# A helical minibinder against the small subunit of exodeoxyribonuclease 7

A phenylalanine flanked by valine and isoleucine marks the middle of a long, mostly helical binding site on the small subunit of exodeoxyribonuclease 7 from Bacillota. The binder is an 81-residue miniprotein that lays two helices along this surface.

Target sequence: MENITFEQAMNRLEEIVSALENNQISLEKSVELFQEGIQLTKLCNDKLEGIENKVAKILVDGKLEDLNLEE

Starting binder: SSAEKLLAIYIALESAAERLRELADQLIERAKEDDDEDGDDIVELLEEMKSGYEDEVEEVYGRADDAFEAIIEEIKEEARQ

Predicted starting complex, target first:
């Protein structure tokens, strides 16, 4: 996927969900938005996996200290 | 703190992912009502996408649980001090 940030991806996902909940979009367009939403969820998951690994390392190396770790 | 921000992020993603999963069922129902001539093709596509998406949603839930447990353990450690 492109260089969008987690925040950008999350914002777009929320837009898509809200638009689909409104139920004023054609079935064809709704399918397109749904497909994009799935891709954004995966992108968010992948980005969080990287962050999760960093947090786990901080907890091991610098428990109860600043989350800013040199490793 | 960064731990609290991470948890909030997982909760937000979990909520959006759950809502999108529920919308998949609604879209499938709309497609089954034969809203256009290609309804069967659309139902098949949506069911495939929903099936693949279920695994992704379960992964979100697992990560949120892991993050929550990590934060709870951090709080317990501070309380012991």
């Amino acid at each position: 996927m492109e260089n969008i940030t987690f925040e950008q991806a999350m914002n777009r996902l929320e837009e898509i969900v809200s638009a689909l909940e409104n139920n004023q979009i054609s079935l064809e367009k709704s399918v397109e938005l749904f497909q994009e939403g799935i891709q954004l969820t995966k992108l968010c998951n992948d980005k969080l996996e990287g962050i999760e690994n960093k947090v786990a390392k901080i907890l091991v190396d610098g428990k109860l200290e600043d989350l800013n770790l040199e490793e | 703190s960064s731990a609290e921000k991470l948890l909030a992020i997982y909760i937000a993603l979990e909520s959006a992912a759950e809502r999108l999963r529920e919308l998949a069922d609604q879209l499938i129902e709309r497609a089954k009502e034969d809203d256009d001539e290609d309804g069967d093709d659309i139902v098949e596509l949506l069911e495939e996408m929903k099936s693949g998406y279920e695994d992704e949603v379960e992964e979100v839930y697992g990560r949120a649980d892991d993050a929550f447990e990590a934060i709870i353990e951090e709080i317990k450690e501070e309380a012991r001090q």

Structures and outcomes alike are computed rather than measured, with each effect judged by comparing how the predicted interfaces score. Every variant is made from, and compared with, the best design so far, called the template. All substitutions are in the binder.

Initially, binder Leu20, Ala24, Leu27, Leu46 and Met49 surround the central phenylalanine, target Phe34. Binder Arg30 hydrogen-bonds to the target's loop at Asn23 and Ile25. In the other direction, binder helix 2 meets the polar target residues Thr41, Asn45, Glu49 and Glu52.

## The two ends of the interface

L13V/R30L ranks worse than the starting design. Binder Val13 keeps the leucine's contacts with target Met10 and Cys44 and adds Phe6 and Leu48. Binder Leu30 cannot reproduce the arginine's hydrogen bonds to target Asn23, Ser30 and the Ile25 backbone, and only grazes Asn23. That loss is the more visible one, but either substitution could be responsible.

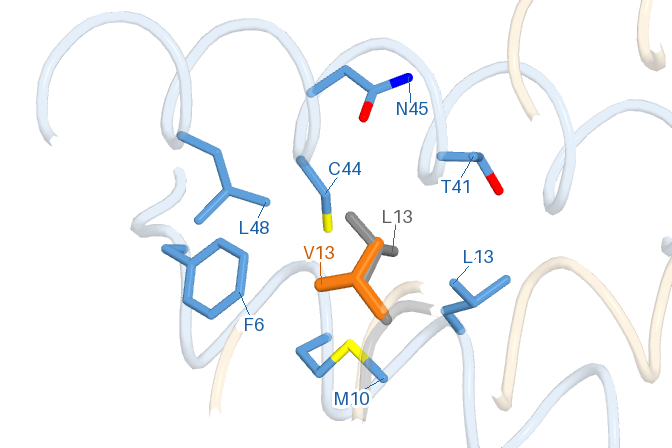
L13V, with the old side chain in gray, the new one in orange and target residues, including Phe6, Met10, Cys44 and Leu48, in blue. Dashes in these pictures mark polar contacts in a single prediction; only those that persist from model to model count as bonds in the text.

S2R/D36N/E78Q scores level with the template. At the binder's N terminus, Arg2 rests on target Leu64, whereas the serine lay against Leu67. Binder positions 36 and 78 have no persistent target contact before or after, consistent with the unchanged ranking.

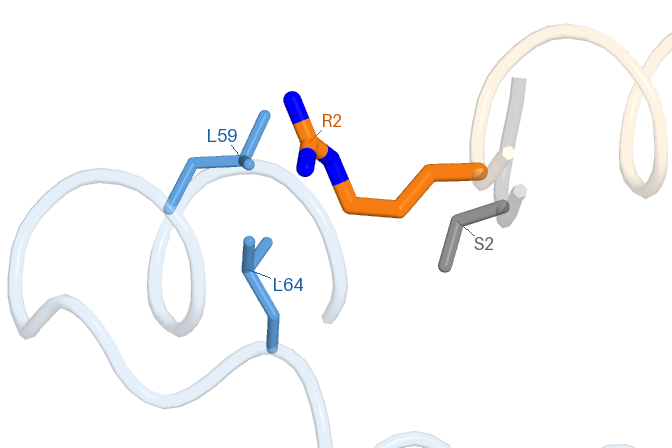
S2R near target Leu59 and Leu64, with the old binder superposed on the new pose.

I9K/R30E/Y53L is expected neither to help nor to hurt. Binder Lys9 retains the isoleucine's contacts with target Phe6 and Leu48, reaches Leu69 and forms a salt bridge with Glu7. Binder Glu30 gives up the loop hydrogen bonds, while Leu53 loses the tyrosine's bond to target Thr41 and lies against Phe34 and Ile38. Gains may offset losses here, and neither binder Arg30 nor Tyr53 is indispensable in this combination.

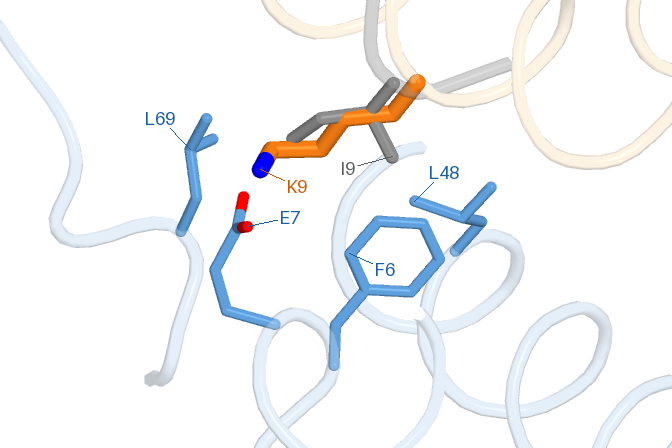
I9K beside target Phe6, Glu7, Leu48 and Leu69.

## The hydrophobic face and its margins

For I9T/D36E/M49R, the ranking is essentially unchanged. The smaller binder Thr9 keeps target Phe6 but loses Leu48, and Glu36 stays clear of the target. Binder Arg49 only brushes target Phe34, Gln35 and Ile38, where methionine sat firmly against the first two. This margin apparently tolerates a long, charged side chain.

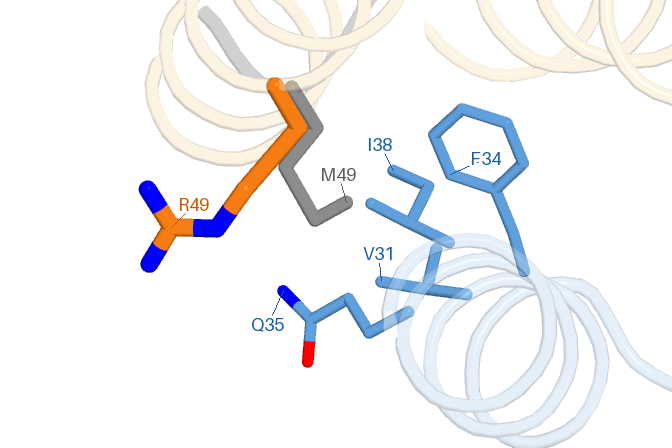
M49R with target Val31, Phe34, Gln35 and Ile38.

A3R/K5P/L23A is superior by the score and becomes the template. Binder Arg3 and Pro5 make no lasting target contact. Binder Ala23 keeps target Leu20 but relinquishes the leucine's contacts with Val17 and Glu21, and binder Ala31 now meets target Leu27. A smaller side chain may let the helices settle together differently, though the N-terminal substitutions could equally contribute.

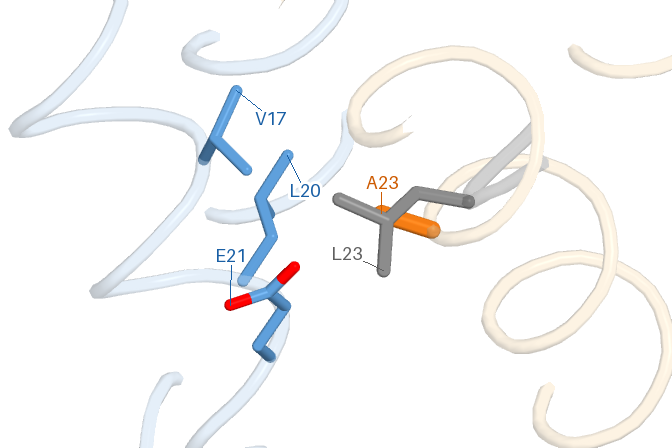
L23A facing target Val17, Leu20 and Glu21.

Y10W/L27A scores below the new template. Binder Trp10 preserves the tyrosine's contact with target Leu48 and its hydrogen bond to Glu52, and also reaches Asn45, but binder Arg63 loses its salt bridge to Glu52. Binder Ala27 is too short to fill the leucine's place against target Leu27 and Ser30. Both crowding at one end and a gap at the other are plausible causes.

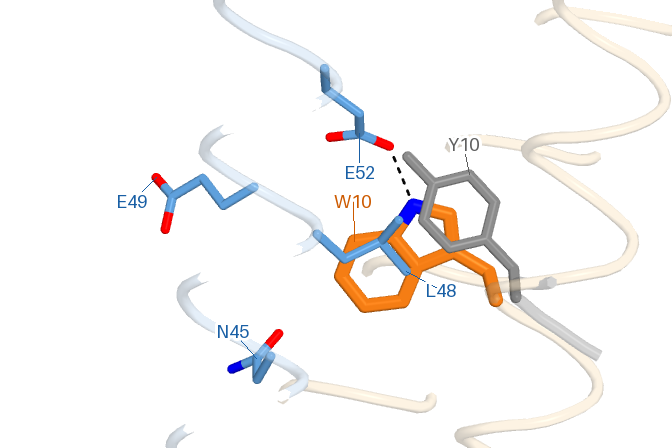
Y10W among target Asn45, Leu48, Glu49 and Glu52.

## Helix 2 and the polar patches

D55E/A64V ranks better, and both substitutions are carried forward. Neither position, both in binder helix 2, holds a steady target contact before or after. Elsewhere, binder Arg30 gains packing against target Asn23 and binder Glu56 loses it against Thr41. These small shifts do not explain the gain, which may arise within the binder itself.

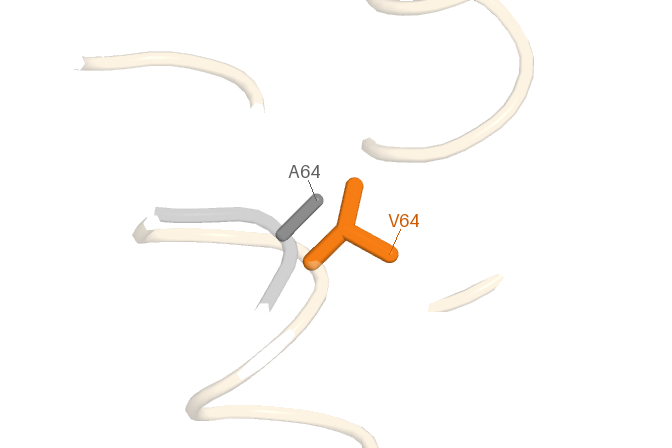
A64V, with no target residue near enough to be drawn.

Y10R/A17E is far inferior by the score. Binder Arg10 stays on target Leu48, turns the hydrogen bond with Glu52 into a salt bridge and bonds to Asn45. Binder Glu17 reaches target Thr41 and Asn45, which alanine did not. Meanwhile, binder Tyr53 loses its bond to Thr41, and binder Arg63 its contacts with Glu49 and Glu52. The new charged groups seem to compete for partners that helix 2 already uses.

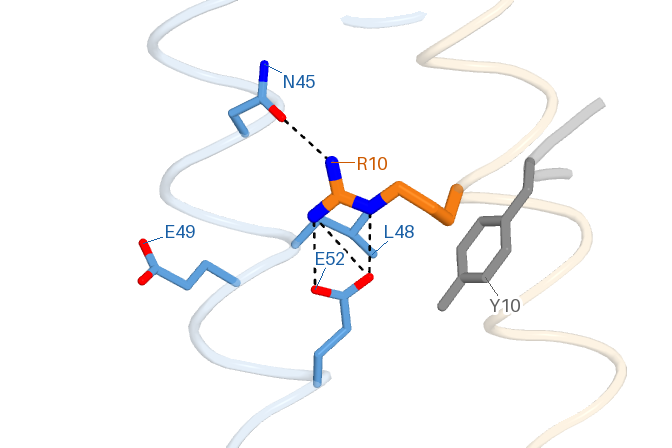
Y10R with target Asn45, Leu48, Glu49 and Glu52.

R30K/E59Q makes no appreciable difference. Binder Lys30 keeps the hydrogen bond to target Asn23 but not the arginine's bond to the Ile25 backbone or its packing with Leu27. Binder Gln59 stays against target Asn45 and removes a negative charge near Glu49. The two effects may cancel, or both may be small.

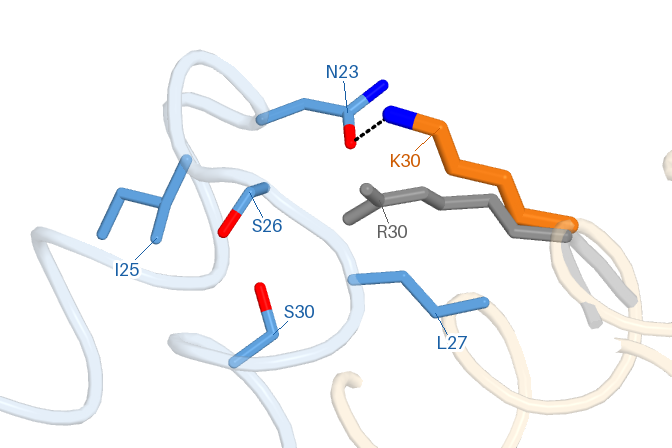
R30K at target Asn23, Ile25, Ser26, Leu27 and Ser30.

R19I/L20E/E59K scores far below the template. No reliable pose is predicted, so only the former contacts offer clues. Binder Arg19 formed a salt bridge with target Glu21, binder Leu20 lay against target Val17, Phe34 and Gly37, and binder Glu59 touched target Asn45. Burying a carboxylate in the nonpolar center is the likeliest problem, although it is not tested alone.

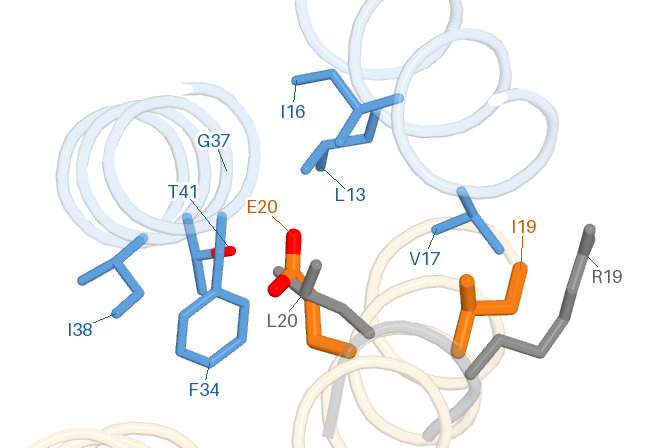
L20E and R19I, with target residues including Leu13, Val17, Phe34 and Gly37.

## Around target Asn45 and Leu48

I9M/V60H is expected to hurt considerably. Binder Met9 adds target Leu48 to the existing Phe6 contact. Binder His60 presses against target Asn45 and Glu49 and bonds to the Asn45 backbone, whereas valine only skimmed Thr41 and Asn45. Binder Tyr53 and Arg63 lose their polar links to the target, suggesting that the ring displaces helix 2.

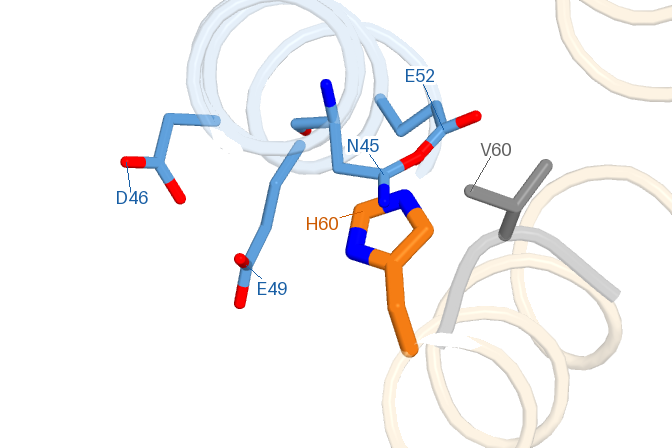
V60H near target Asn45, Asp46, Glu49 and Glu52, with the old binder superposed on the new pose.

L13I/L45V/V60F also ranks much worse. Binder Ile13 trades target Cys44 for Phe6 and Leu48, and binder Val45 loses a marginal contact with target Val31. Binder Phe60 lies against target Asn45 and Leu48, and again the binder loses the bond from Tyr53 to Thr41 and the contact of Arg63 with Glu49. The repetition points to limited room at position 60, without clearing the other substitutions.

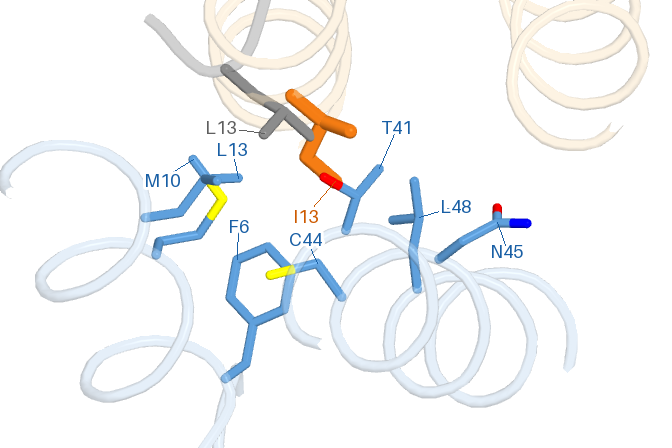
L13I with target residues including Phe6, Met10, Cys44 and Leu48.

## Along target Val31, Phe34 and Ile38

With I42L/L45E, the score stays about the same. Binder Leu42 keeps the isoleucine's contact with target Leu27 and adds Val31, while binder Met49 loses Val31. Binder Glu45 has no steady target partner, but the leucine it replaces was already peripheral. The nonpolar coverage seems merely redistributed.

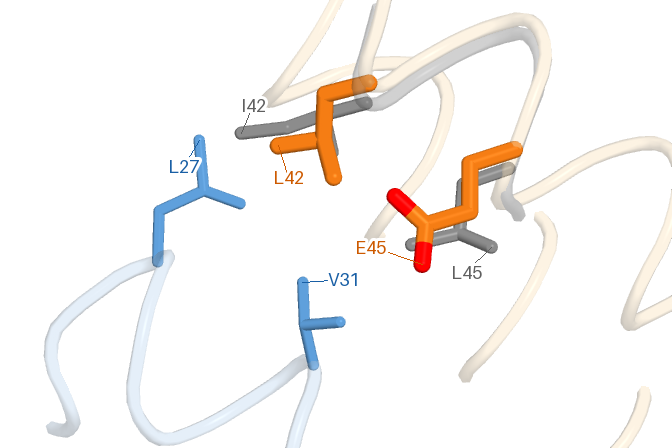
I42L and L45E opposite target Leu27 and Val31.

A24W/E56Q is inferior by a wide margin. Binder Trp24 extends from the alanine's contact with target Phe34 to Val31, while binder Leu46 loses both, as though pushed aside by the indole. Binder Gln56 lacks the glutamate's hydrogen bonds to target Asn45 and only grazes Ile38, Thr41 and Lys42. Disturbed central packing and lost polar contacts could each contribute.

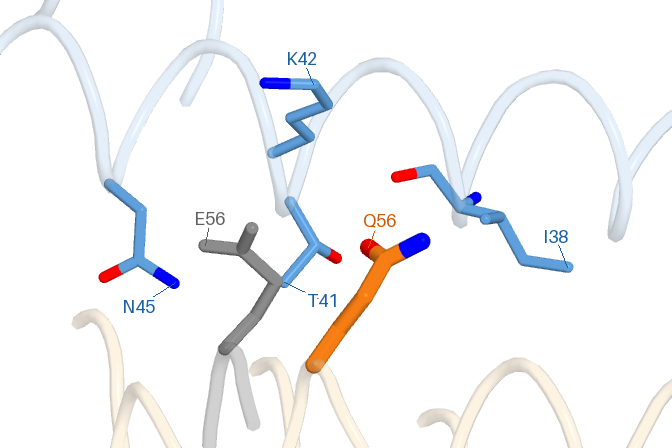
E56Q alongside target Ile38, Thr41, Lys42 and Asn45.

R19T/M49V falls far below the template in score. Binder Thr19 touches target Val17 and Glu21 but cannot form the arginine's salt bridge. Binder Val49 keeps target Phe34 and Ile38 yet falls short of Val31 and Gln35, which methionine reached. Since the weakly packed Arg49 was tolerated earlier, the lost salt bridge is a reasonable suspect, though a β-branched valine may also suit the helix poorly.

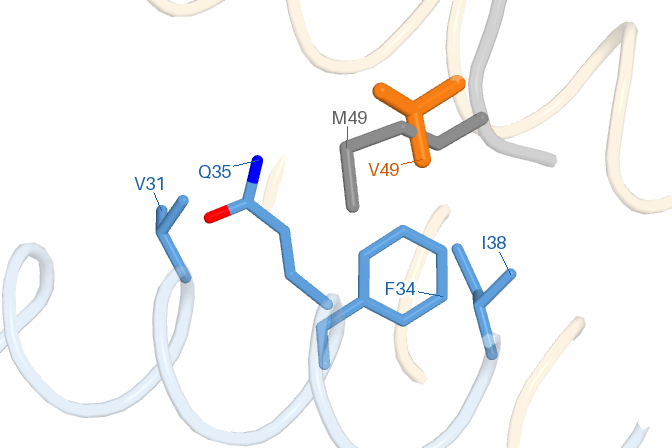
M49V facing target Val31, Phe34, Gln35 and Ile38.

## The acidic end of the site and the loop

E59L/A70K scores above the template and replaces it. Binder Leu59 keeps the contact with target Asn45 without placing a negative charge beside Glu49. Binder Lys70, like the alanine, has no persistent target contact. Relief of repulsion may help, but the glutamine tried earlier also removed that charge, with no net gain. Leucine's nonpolar surface, its helix preference or the added lysine may therefore matter too.

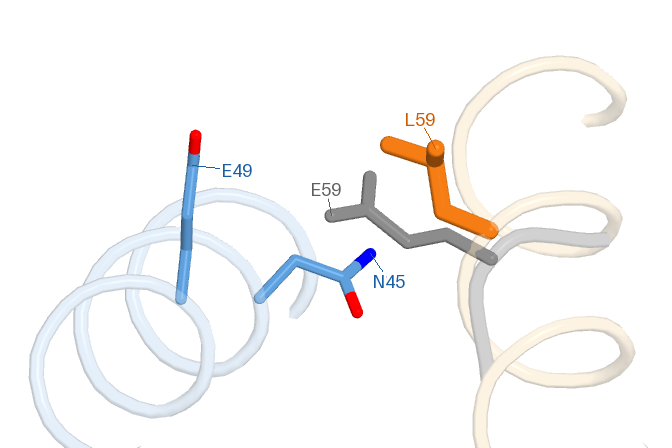
E59L next to target Asn45 and Glu49.

I9L/L45E ranks worse. Binder Leu9 adds target Leu48 to Phe6, and binder Glu45 remains at the fringe of target Val31. Binder Arg63 and Lys70 gain salt bridges to target Glu49 and Glu52, respectively, but binder Glu56, Leu59 and Arg63 each lose an interaction with target Asn45. L45E appeared earlier in a neutral variant, which casts some suspicion on I9L, although the template has since changed.

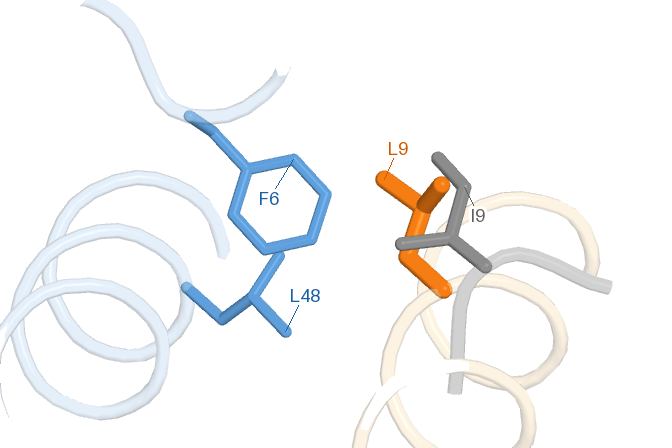
I9L beside target Phe6 and Leu48.

I9E/R30H/Y53E is expected to hurt substantially. Binder Glu9 sets a charge against nonpolar target Phe6 and Leu48. Binder His30 still touches target Leu27 but loses the loop hydrogen bonds, and binder Glu53 keeps target Ile38 while losing Thr41. Binder Glu56 and Leu59 also release target Asn45. The same three positions accepted lysine, glutamate and leucine earlier, so the new side-chain chemistry probably matters more than the loss of the original bonds.

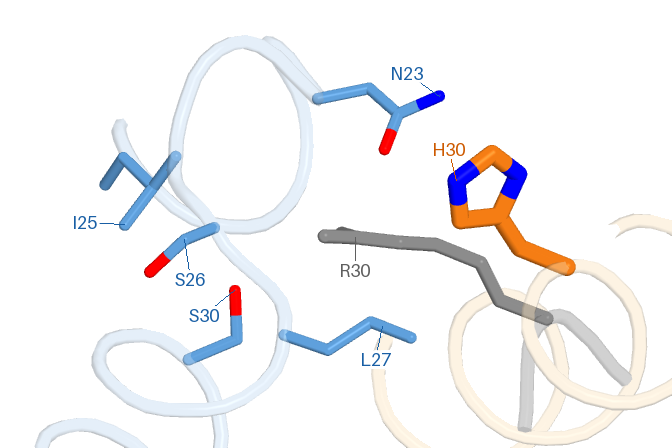
R30H at target Asn23, Ile25, Ser26, Leu27 and Ser30.

## The complete interface

The best design carries A3R/K5P/L23A/D55E/E59L/A64V/A70K. It ranks far better than the starting design, and its interface is predicted with confidence.

Final binder: SSREPLLAIYIALESAAERLREAADQLIERAKEDDDEDGDDIVELLEEMKSGYEEEVELVYGRVDDAFEKIIEEIKEEARQ

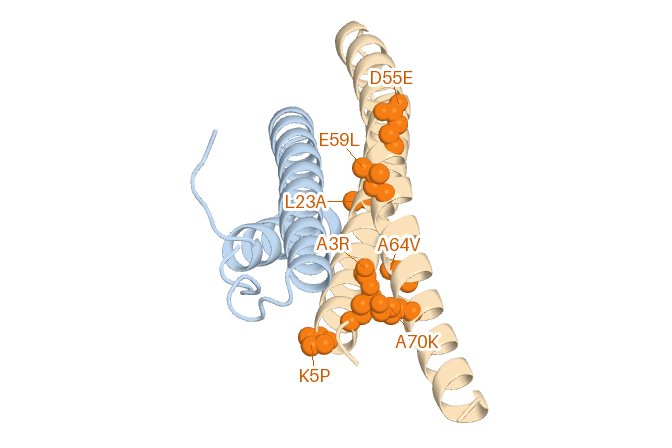
The final complex, with the target in pale blue, the binder in pale orange and the side chains that differ from the start as orange spheres.

The predictions favor a continuous nonpolar face. Binder Leu20, Ala24, Leu46 and Met49 enclose target Phe34. Binder Ile9 and Leu13 cover target Phe6, Met10 and Cys44, while binder Ala23, Leu27, Ala31 and Ile42 meet the region from target Leu20 to Ser30. Small side chains suit binder positions 23 and 24, and unbranched or leucine-like reach appears preferable to valine at 13 and 49.

Polar contacts frame this face. The favored binder pairs Arg19 with target Glu21, Tyr53 with Thr41, Glu56 with Asn45, and both Tyr10 and Arg63 with Glu52, with an uncharged Leu59 near target Glu49. Binder Arg30 bonds to the target loop, though lysine and glutamate each appear there in neutral variants.

Because every variant combines substitutions, the cautions are inferences. The predictions disfavor acidic residues at binder positions 17, 20 and 53, large rings at 24 and 60, replacing Arg19, and new contacts that come at the expense of helix 2's hold on the target from Thr41 to Glu52.